Engineer: This site on Ribonuclease P protein component 2, from a Candidatus Aenigmatarchaeota archaeon, mixes greasy helical surface with charged side chains and exposed backbone. A binder has to cover the first while compensating the polar groups for any water it displaces.

The target is: MIQQEKLKILPPILREKERYISFRIISEETIVYSDLESSIWQTLLEFYGERGLSEMSMWLVKNLYNEVKKIGVIRCNNKSVSKVIAGLGLITRLGEGRVNFKIEKVSGTIRGLRL

The starting nanobody is: QVQLQQSGGGLVQAGGSLRLSCAASGRTSSILFMGWFRQAPGKEREFVGGIIWEDGDTTYADSVRGRFTISRDDAKATVYLQMNSLKPEDTAVYYCATVLLLSDYSGAVIENIWGQGTQVTVSS

Computed backbone of the complex, before any changes:
Amino acid sequence: MIQQEKLKILPPILREKERYISFRIISEETIVYSDLESSIWQTLLEFYGERGLSEMSMWLVKNLYNEVKKIGVIRCNNKSVSKVIAGLGLITRLGEGRVNFKIEKVSGTIRGLRL
Amino acid sequence: QVQLQQSGGGLVQAGGSLRLSCAASGRTSSILFMGWFRQAPGKEREFVGGIIWEDGDTTYADSVRGRFTISRDDAKATVYLQMNSLKPEDTAVYYCATVLLLSDYSGAVIENIWGQGTQVTVSS
């Protein structure tokens, strides 16, 4: 990965800062990861375009998705937290079910989310 | 509680311009984002453009980039959509929307509020 190798060259202080956003899905239905991922991706792509989304370094962290508790985690750069949250706020349906989102915590590390 | 009041819109010939306004009232300090969506008959609602309230960063759908401009008046909690070089395909009902971030509990609740919609019709 070319992007990964470039990050190893830079001193830590010059690297892009990462943020993790934990969120709860408010819904009466079970939310399958693939539906969540598709909806978040499509919404953010529509709002911010390919370039904007690329600049956010946005990633839904699959192995941290808790389907029972309906808690998910998004990684993005520190400058894009508000854009991610705005996008989540405009998702009102997943499939045919109504949804809403609650932000649980924002942290620079996964440990700081206290999942 | 926040309410949105839209104004502007109407009928205009292709190549013309219109300016839409969306004023927020109530607890406007919780505004994270304000933006515009549109829906033509028989089509899904689509994003037009928006502004992140904290830093004023704007974004636009590709179909309107370069023709539409978003600006705001912080004191009035109002966002404007200046639409130039209008085309018949811009005909739609335009909705203002806001995303609120409300931190009163053990987390941050996200809400969205939508304006009533205003018709924009561009004749050829």
């Amino acid at each position: 990965m070319i992007q990964q190798e470039k990050l190893k060259i830079l001193p830590p202080i010059l690297r892009e800062k990462e943020r993790y956003i934990s969120f709860r899905i408010i819904s009466e239905e079970t939310i399958v990861y693939s539906d969540l991922e598709s909806s978040i991706w499509q919404t953010l792509l529509e709002f911010y375009g390919e370039r904007g989304l690329s600049e956010m370094s946005m990633w839904l962290v699959k192995n941290l998705y808790n389907e029972v508790k309906k808690i998910g985690v998004i990684r993005c750069n520190n400058k894009s937290v508000s854009k991610v949250i705005a996008g989540l706020g405009l998702i009102t349906r997943l499939g045919e079910g109504r949804v809403n989102f609650k932000i649980e915590k924002v942290s620079g590390t996964i440990r700081g989310l206290r999942l | 509680q926040v309410q949105l009041q839209q104004s502007g819109g109407g009928l205009v010939q292709a190549g013309g311009s219109l300016r839409l306004s969306c004023a927020a009232s109530g607890r406007t300090s919780s505004i994270l984002f304000m933006g515009w969506f549109r829906q033509a008959p028989g089509k899904e609602r689509e994003f037009v453009g928006g502004i992140i309230w904290e830093d004023g960063d704007t974004t636009y759908a590709d179909s309107v980039r370069g023709r539409f401009t978003i600006s705001r008046d912080d004191a009035k909690a109002t966002v404007y959509l200046q639409m130039n070089s209008l085309k018949p395909e811009d005909t739609a009902v335009y909705y203002c929307a806001t995303v609120l971030l409300l931190s009163d509990y053990s987390g941050a609740v996200i809400e969205n509020i939508w304006g009533q919609g205003t018709q924009v019709t561009v004749s050829s």

Numbering is sequential along each chain, with no antibody scheme. How do they meet?

Analyst: Every structure and binding outcome here is computed, and none is measured. The binder's CDR1 and CDR3 cover the target helix from Ser82 to Leu90, and CDR3 also follows the strand from Asn100 to Glu104. CDR2 reaches target Tyr48 and Lys83, while the framework meets target Phe47.

Engineer: What does F33H+V99I+N112D do?

Analyst: Predicted affinity decreases sharply. In the parent sequence, binder Phe33 and Val99 rest against target Leu90, and binder Asn112 hydrogen-bonds to the backbone of target Gly89. The variant has no reliable pose, but histidine is more polar, isoleucine is bulkier, and aspartate lacks the amide's hydrogen-bond donor.

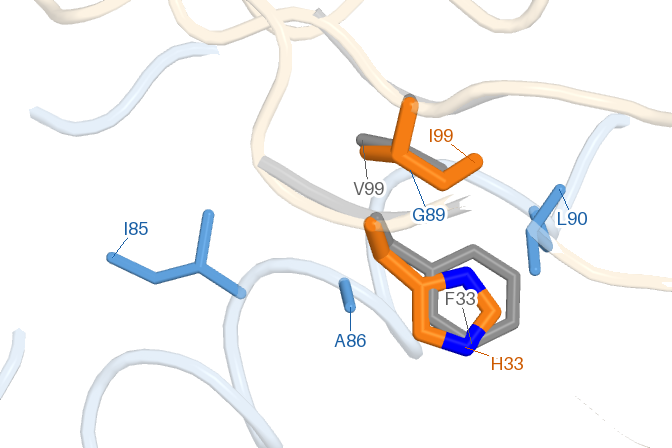
F33H+V99I, overlaid on the parent pose near target Ala86, Gly89 and Leu90, with old side chains gray, new ones orange and target residues blue. Throughout, dashed lines are the polar contacts of just the one model drawn; some don't hold up in repeat predictions, and the text doesn't count them.

Engineer: And I52V+S106K+I110S?

Analyst: It is far less likely to bind, by the model, and cannot be placed reliably. Binder Ile110 normally sits among target Ile85, Gly89, Phe101 and Ile103, a hydrophobic pocket that serine probably fills poorly. Shortening binder Ile52 or putting lysine near target Lys102 could also contribute.

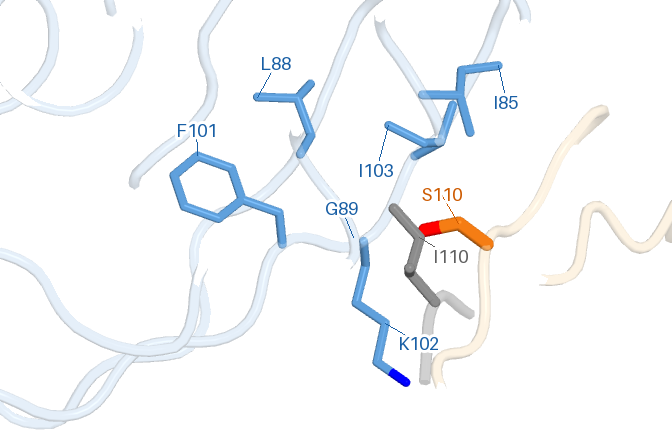
I110S among target Ile85, Gly89, Phe101 and Ile103.

Engineer: How about F33E+D57L+A97R?

Analyst: This is expected to hurt greatly. No dependable pose emerges, but glutamate puts charge where binder Phe33 covers target Ala86 and Leu90, and leucine cannot keep binder Asp57's salt bridge to target Lys83. Binder Ala97 has no stable contact to lose.

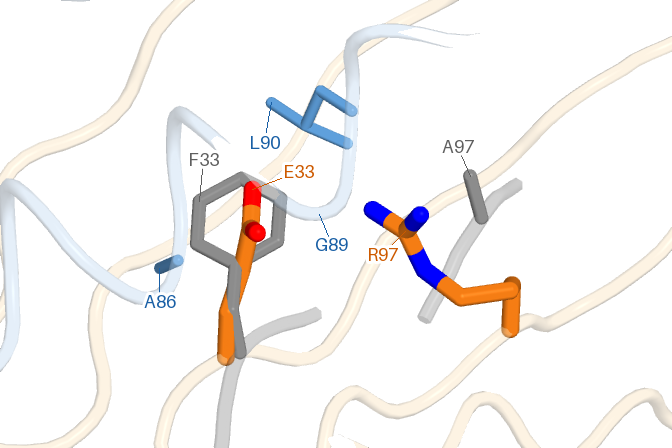
F33E+A97R with target Ala86, Gly89 and Leu90.

Engineer: What happens with I52A+S106K+N112S?

Analyst: Predicted affinity is lower. In CDR2, Ala52 still reaches target Lys83 but no longer Ser82, and binder Ser112 loses the hydrogen bond to target Gly89. Both side chains may be too short. Binder Lys106, like the serine, only grazes the strand.

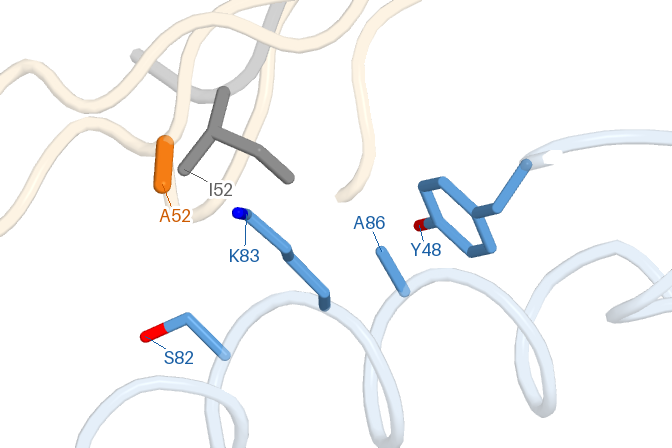
I52A beside target Ser82 and Lys83.

Engineer: What about L32F+G107R+V109I?

Analyst: It is predicted to weaken binding. Binder Phe32 keeps leucine's contacts with target Ser82, Ile85 and Ala86, binder Ile109 settles against target Lys102, and binder Arg107 stays peripheral. Binder Thr59 loses its hydrogen bond to target Phe47, but the contacts offer no clear explanation.

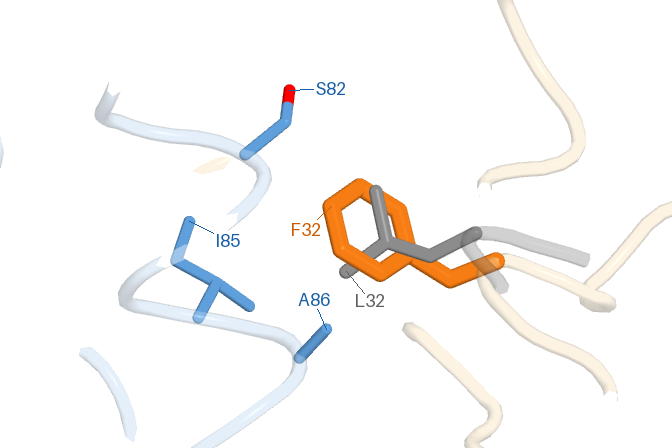
L32F beside target Ser82, Ile85 and Ala86.

Engineer: And D104E+S106D+A108F, all in CDR3?

Analyst: Predicted affinity increases, and this becomes the parent sequence. Binder Asp106 forms a salt bridge with target Lys102, which serine only skims, and binder Glu104 just reaches that lysine. Binder Phe108 keeps alanine's backbone hydrogen bond with target Ile103 and adds side-chain contact there. Charge pairing and hydrophobic burial both plausibly contribute, though neither is isolated.

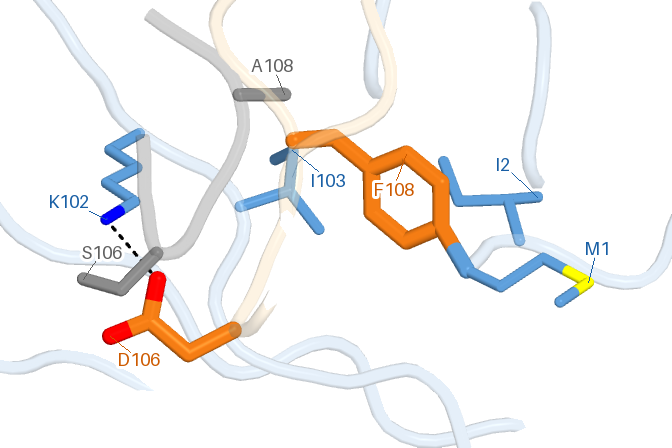
S106D+A108F with target Met1, Ile2, Lys102 and Ile103.

Engineer: How does L32E+G107E+I110Y fare?

Analyst: Predicted affinity is much lower, with no trustworthy pose. Binder Leu32 and Ile110 both lie against target Ile85 in the parent. Glutamate would bring charge to that nonpolar surface, and tyrosine may be too large for the pocket.

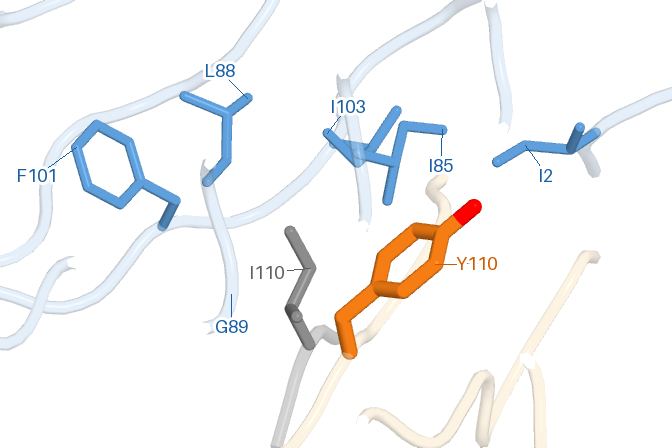
I110Y, overlaid on the parent pose, among target Ile85, Leu88, Phe101 and Ile103.

Engineer: What of E54F+F108I+N112D?

Analyst: The model makes binding much less likely and leaves the pose unresolved. Binder Glu54 hardly meets the target, so the likelier costs are replacing the ring against target Ile103 and the amide bonded to target Gly89.

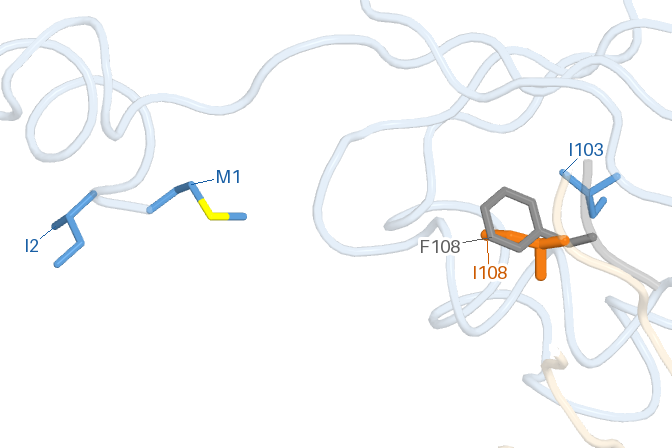
F108I near target Met1, Ile2 and Ile103.

Engineer: And A97L+G107K+F108M?

Analyst: These mutations are expected to hurt severely, and the variant's placement is uncertain. Methionine replaces the flat ring on target Ile103, while losing binder Gly107 may restrict the loop's shape. Binder Ala97 has no lasting target contact, so leucine there might act indirectly.

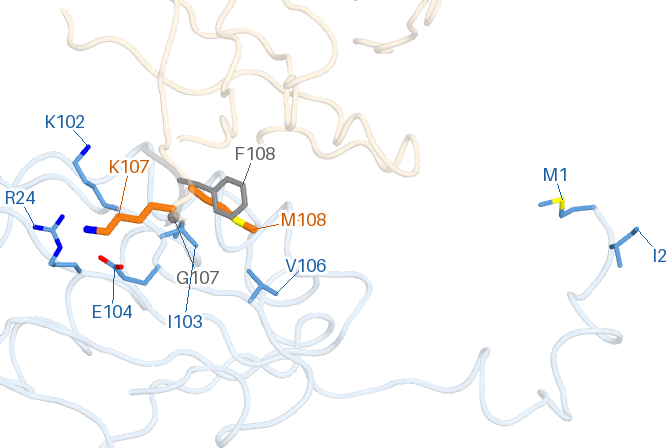
G107K+F108M near target Lys102, Ile103 and Glu104.

Engineer: What comes of F33V+E104D+F108M?

Analyst: A large decrease in predicted affinity, without a credible pose. The binder gives up one ring over target Ala86 and Leu90 and another on target Ile103, which probably reduces hydrophobic coverage of both helix and strand.

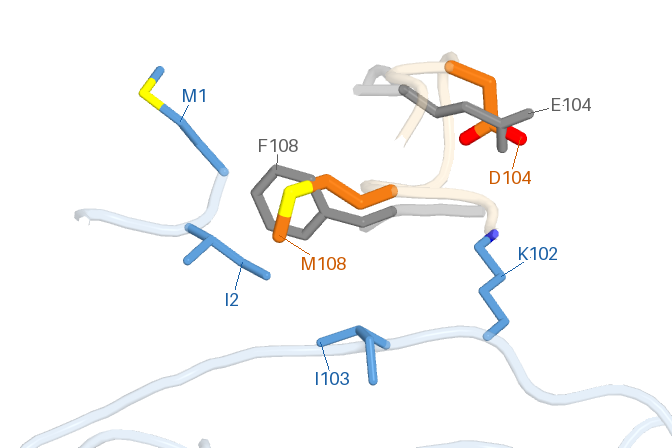
E104D+F108M, overlaid on the parent pose, near target Lys102 and Ile103.

Engineer: How about L32Y+I52D+I110W?

Analyst: It is predicted to weaken binding greatly, and its contacts cannot be assigned. Tryptophan may overfill the pocket that binder Ile110 occupies. Aspartate also removes the nonpolar surface that binder Ile52 lays against target Ser82 and Lys83.

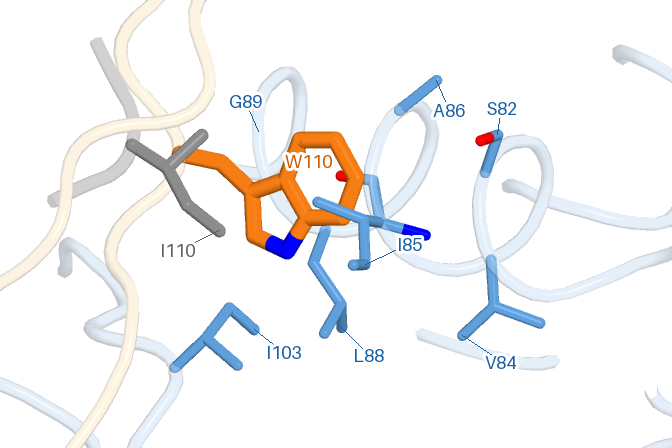
I110W, overlaid on the parent pose, among target Ile85, Leu88, Gly89 and Ile103.

Engineer: And I52M+T59I+N112D?

Analyst: Predicted affinity is far lower. Binder Met52 keeps isoleucine's contacts, but binder Ile59 and Asp112 lose hydrogen bonds to the backbones of target Phe47 and Gly89, respectively. Neither new side chain can donate to a carbonyl. CDR1 also loses contact with target Ser82 and Leu90, so the cost may be spread out.

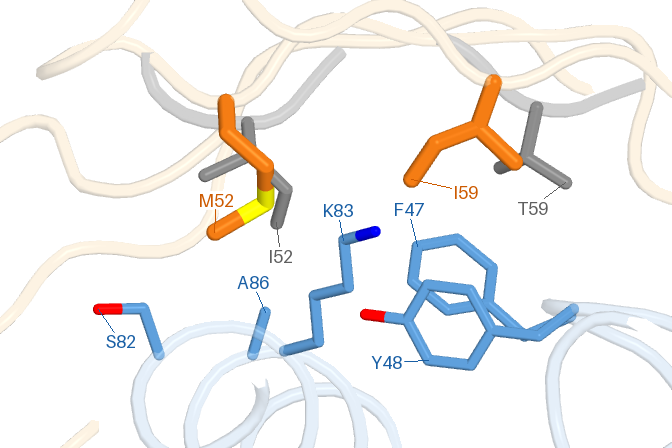
I52M+T59I with target Phe47, Tyr48, Ser82 and Lys83.

Engineer: What does F33W+V109R+I110L do?

Analyst: It is expected to help, and becomes the parent sequence. Binder Leu110 keeps isoleucine's pocket contacts, adds target Leu88 and makes a backbone hydrogen bond to target Asn100. Binder Trp33 covers target Ala86 and Leu90 with a larger ring, while binder Arg109 finds no regular partner. Better hydrophobic fit may outweigh what is lost elsewhere, including hydrogen bonds to target Glu46 and Phe47.

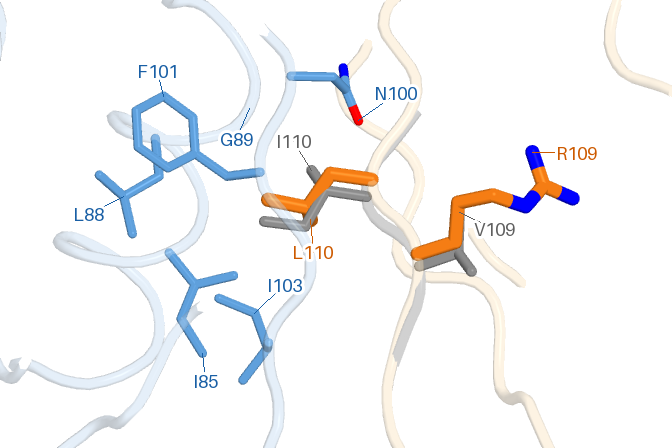
V109R+I110L with target Ile85, Leu88, Asn100 and Phe101.

Engineer: What about L32M+W33Y+L110S?

Analyst: By the model, it is far less likely to bind, and no pose is convincing. Serine would leave much of binder Leu110's pocket empty, a plausible cause, although both CDR1 contacts with the helix change too.

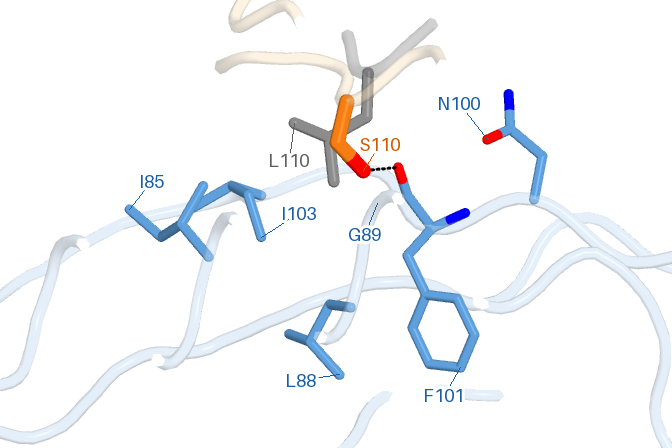
L110S among target Ile85, Leu88, Phe101 and Ile103.

Engineer: And W33L+D106N+N112T?

Analyst: Predicted affinity decreases steeply, and the binder shifts position. Binder Leu33 reaches target Ala86 but not Leu90, and binder Asn106 offers target Lys102 a hydrogen bond in place of a salt bridge. Binder Thr112 preserves the bond to target Gly89, so suspicion falls more on the other mutations.

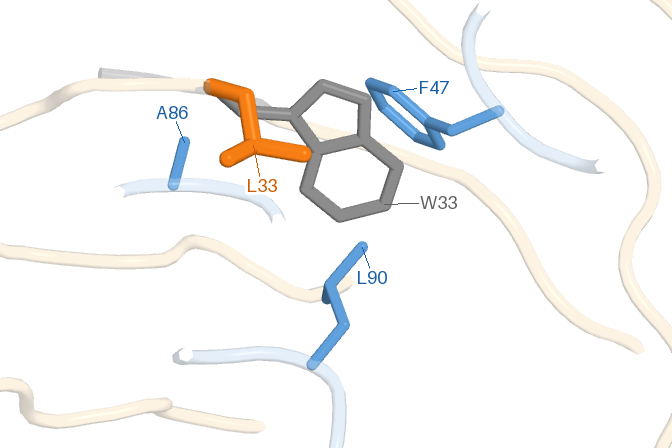
W33L, with the parent overlaid on the new pose, near target Phe47, Ala86 and Leu90.

Engineer: How does W33F+L101W+D106E compare?

Analyst: Its predicted affinity is lower. Binder Glu106 trades the salt bridge with target Lys102 for a backbone hydrogen bond and approaches target Glu104, suggesting that the longer acid meets repulsion. Binder Phe33 retains tryptophan's partners, and binder Trp101 makes no persistent contact.

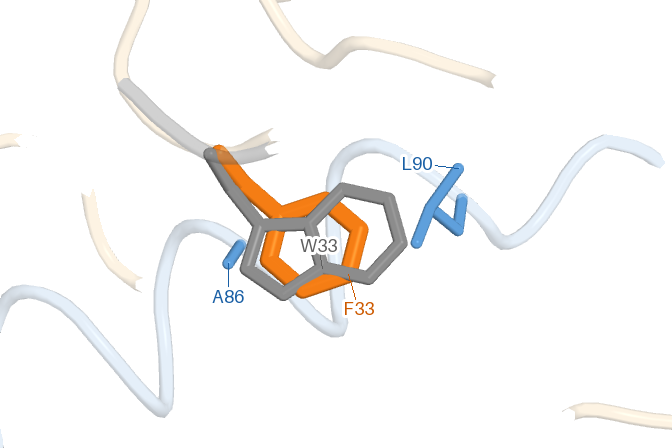
W33F beside target Ala86 and Leu90.

Engineer: What happens with I52L+E104K+N112R?

Analyst: This is expected to hurt. In the current parent, binder Glu104 forms a salt bridge with target Lys102, which lysine cannot keep. Binder Arg112 moves its hydrogen bond from target Gly89 to Leu90 and leans on target Thr92, while binder Leu52 keeps the same neighbours. The lost charge pair may outweigh the new contacts.

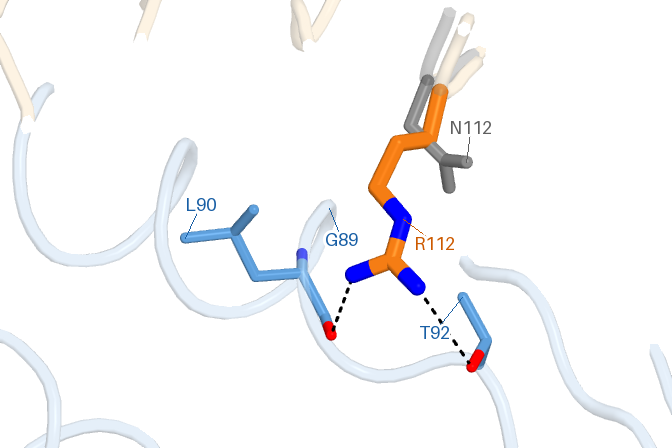
N112R beside target Gly89, Leu90 and Thr92.

Engineer: And T59L+F108E+L110M?

Analyst: Binding is predicted to weaken sharply. Binder Glu108 keeps the backbone hydrogen bond with target Ile103 but loses the ring's contact, and binder Phe47 parts from target Glu46. Binder Leu59 and Met110 retain their predecessors' partners, which points tentatively to the missing ring.

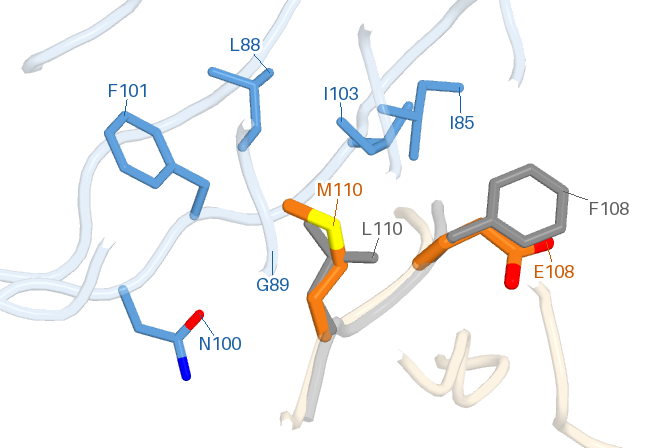
F108E+L110M with target Ile85, Leu88, Phe101 and Ile103.

Engineer: What about W33L+F108T+L110I?

Analyst: Predicted affinity is much lower. Each mutation sheds a hydrophobic contact: binder Leu33 with target Leu90, binder Thr108 with target Ile103, and binder Ile110 with target Leu88. A new backbone hydrogen bond with target Phe101 and a salt bridge to target Arg24 apparently do not compensate.

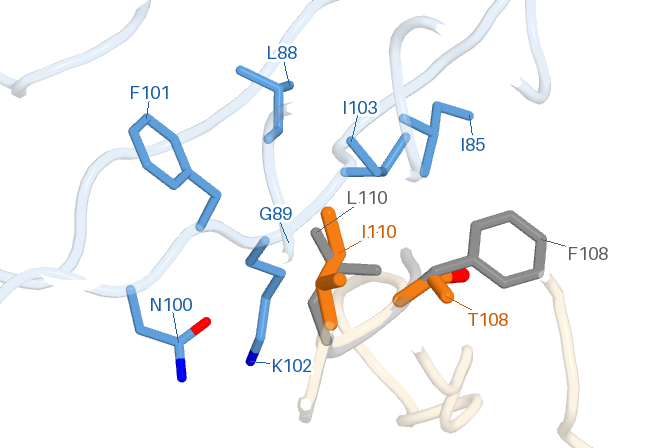
F108T+L110I with target Leu88, Phe101 and Ile103.

Engineer: Which design is best overall?

Analyst: The one carrying D104E+S106D+A108F and F33W+V109R+I110L, whose predicted affinity is far higher than the starting nanobody's.

Its sequence is: QVQLQQSGGGLVQAGGSLRLSCAASGRTSSILWMGWFRQAPGKEREFVGGIIWEDGDTTYADSVRGRFTISRDDAKATVYLQMNSLKPEDTAVYYCATVLLLSEYDGFRLENIWGQGTQVTVSS

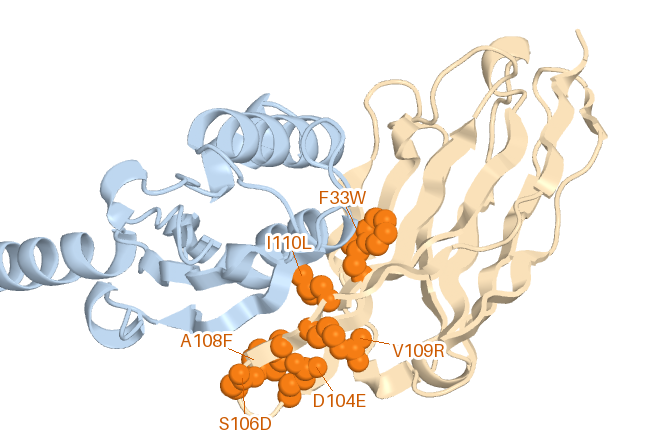
The final complex, with the target pale blue, the binder pale orange and side chains that differ from the start as orange spheres.

Engineer: What does this target want from a binder?

Analyst: The predictions favor well-fitted hydrophobic side chains at three binder positions: Leu110 in the pocket between helix and strand, a large aromatic such as Trp33 over target Ala86 and Leu90, and Phe108 against target Ile103. Binder Leu32, Ile52 and Val99 extend that cover along the helix.

Around it, they favor acids at binder positions 104 and 106 to pair with target Lys102, with the shorter aspartate at 106. The best design also keeps binder Asp57 beside target Lys83, and binder Asn112 as a hydrogen-bond partner for the backbone of target Gly89.

They disfavor serine or bulky aromatics at binder position 110, nonaromatic replacements for the rings at 33 and 108, acids against the greasy helix, and aspartate at 112. Because the mutations come in groups, each single-position preference remains an inference.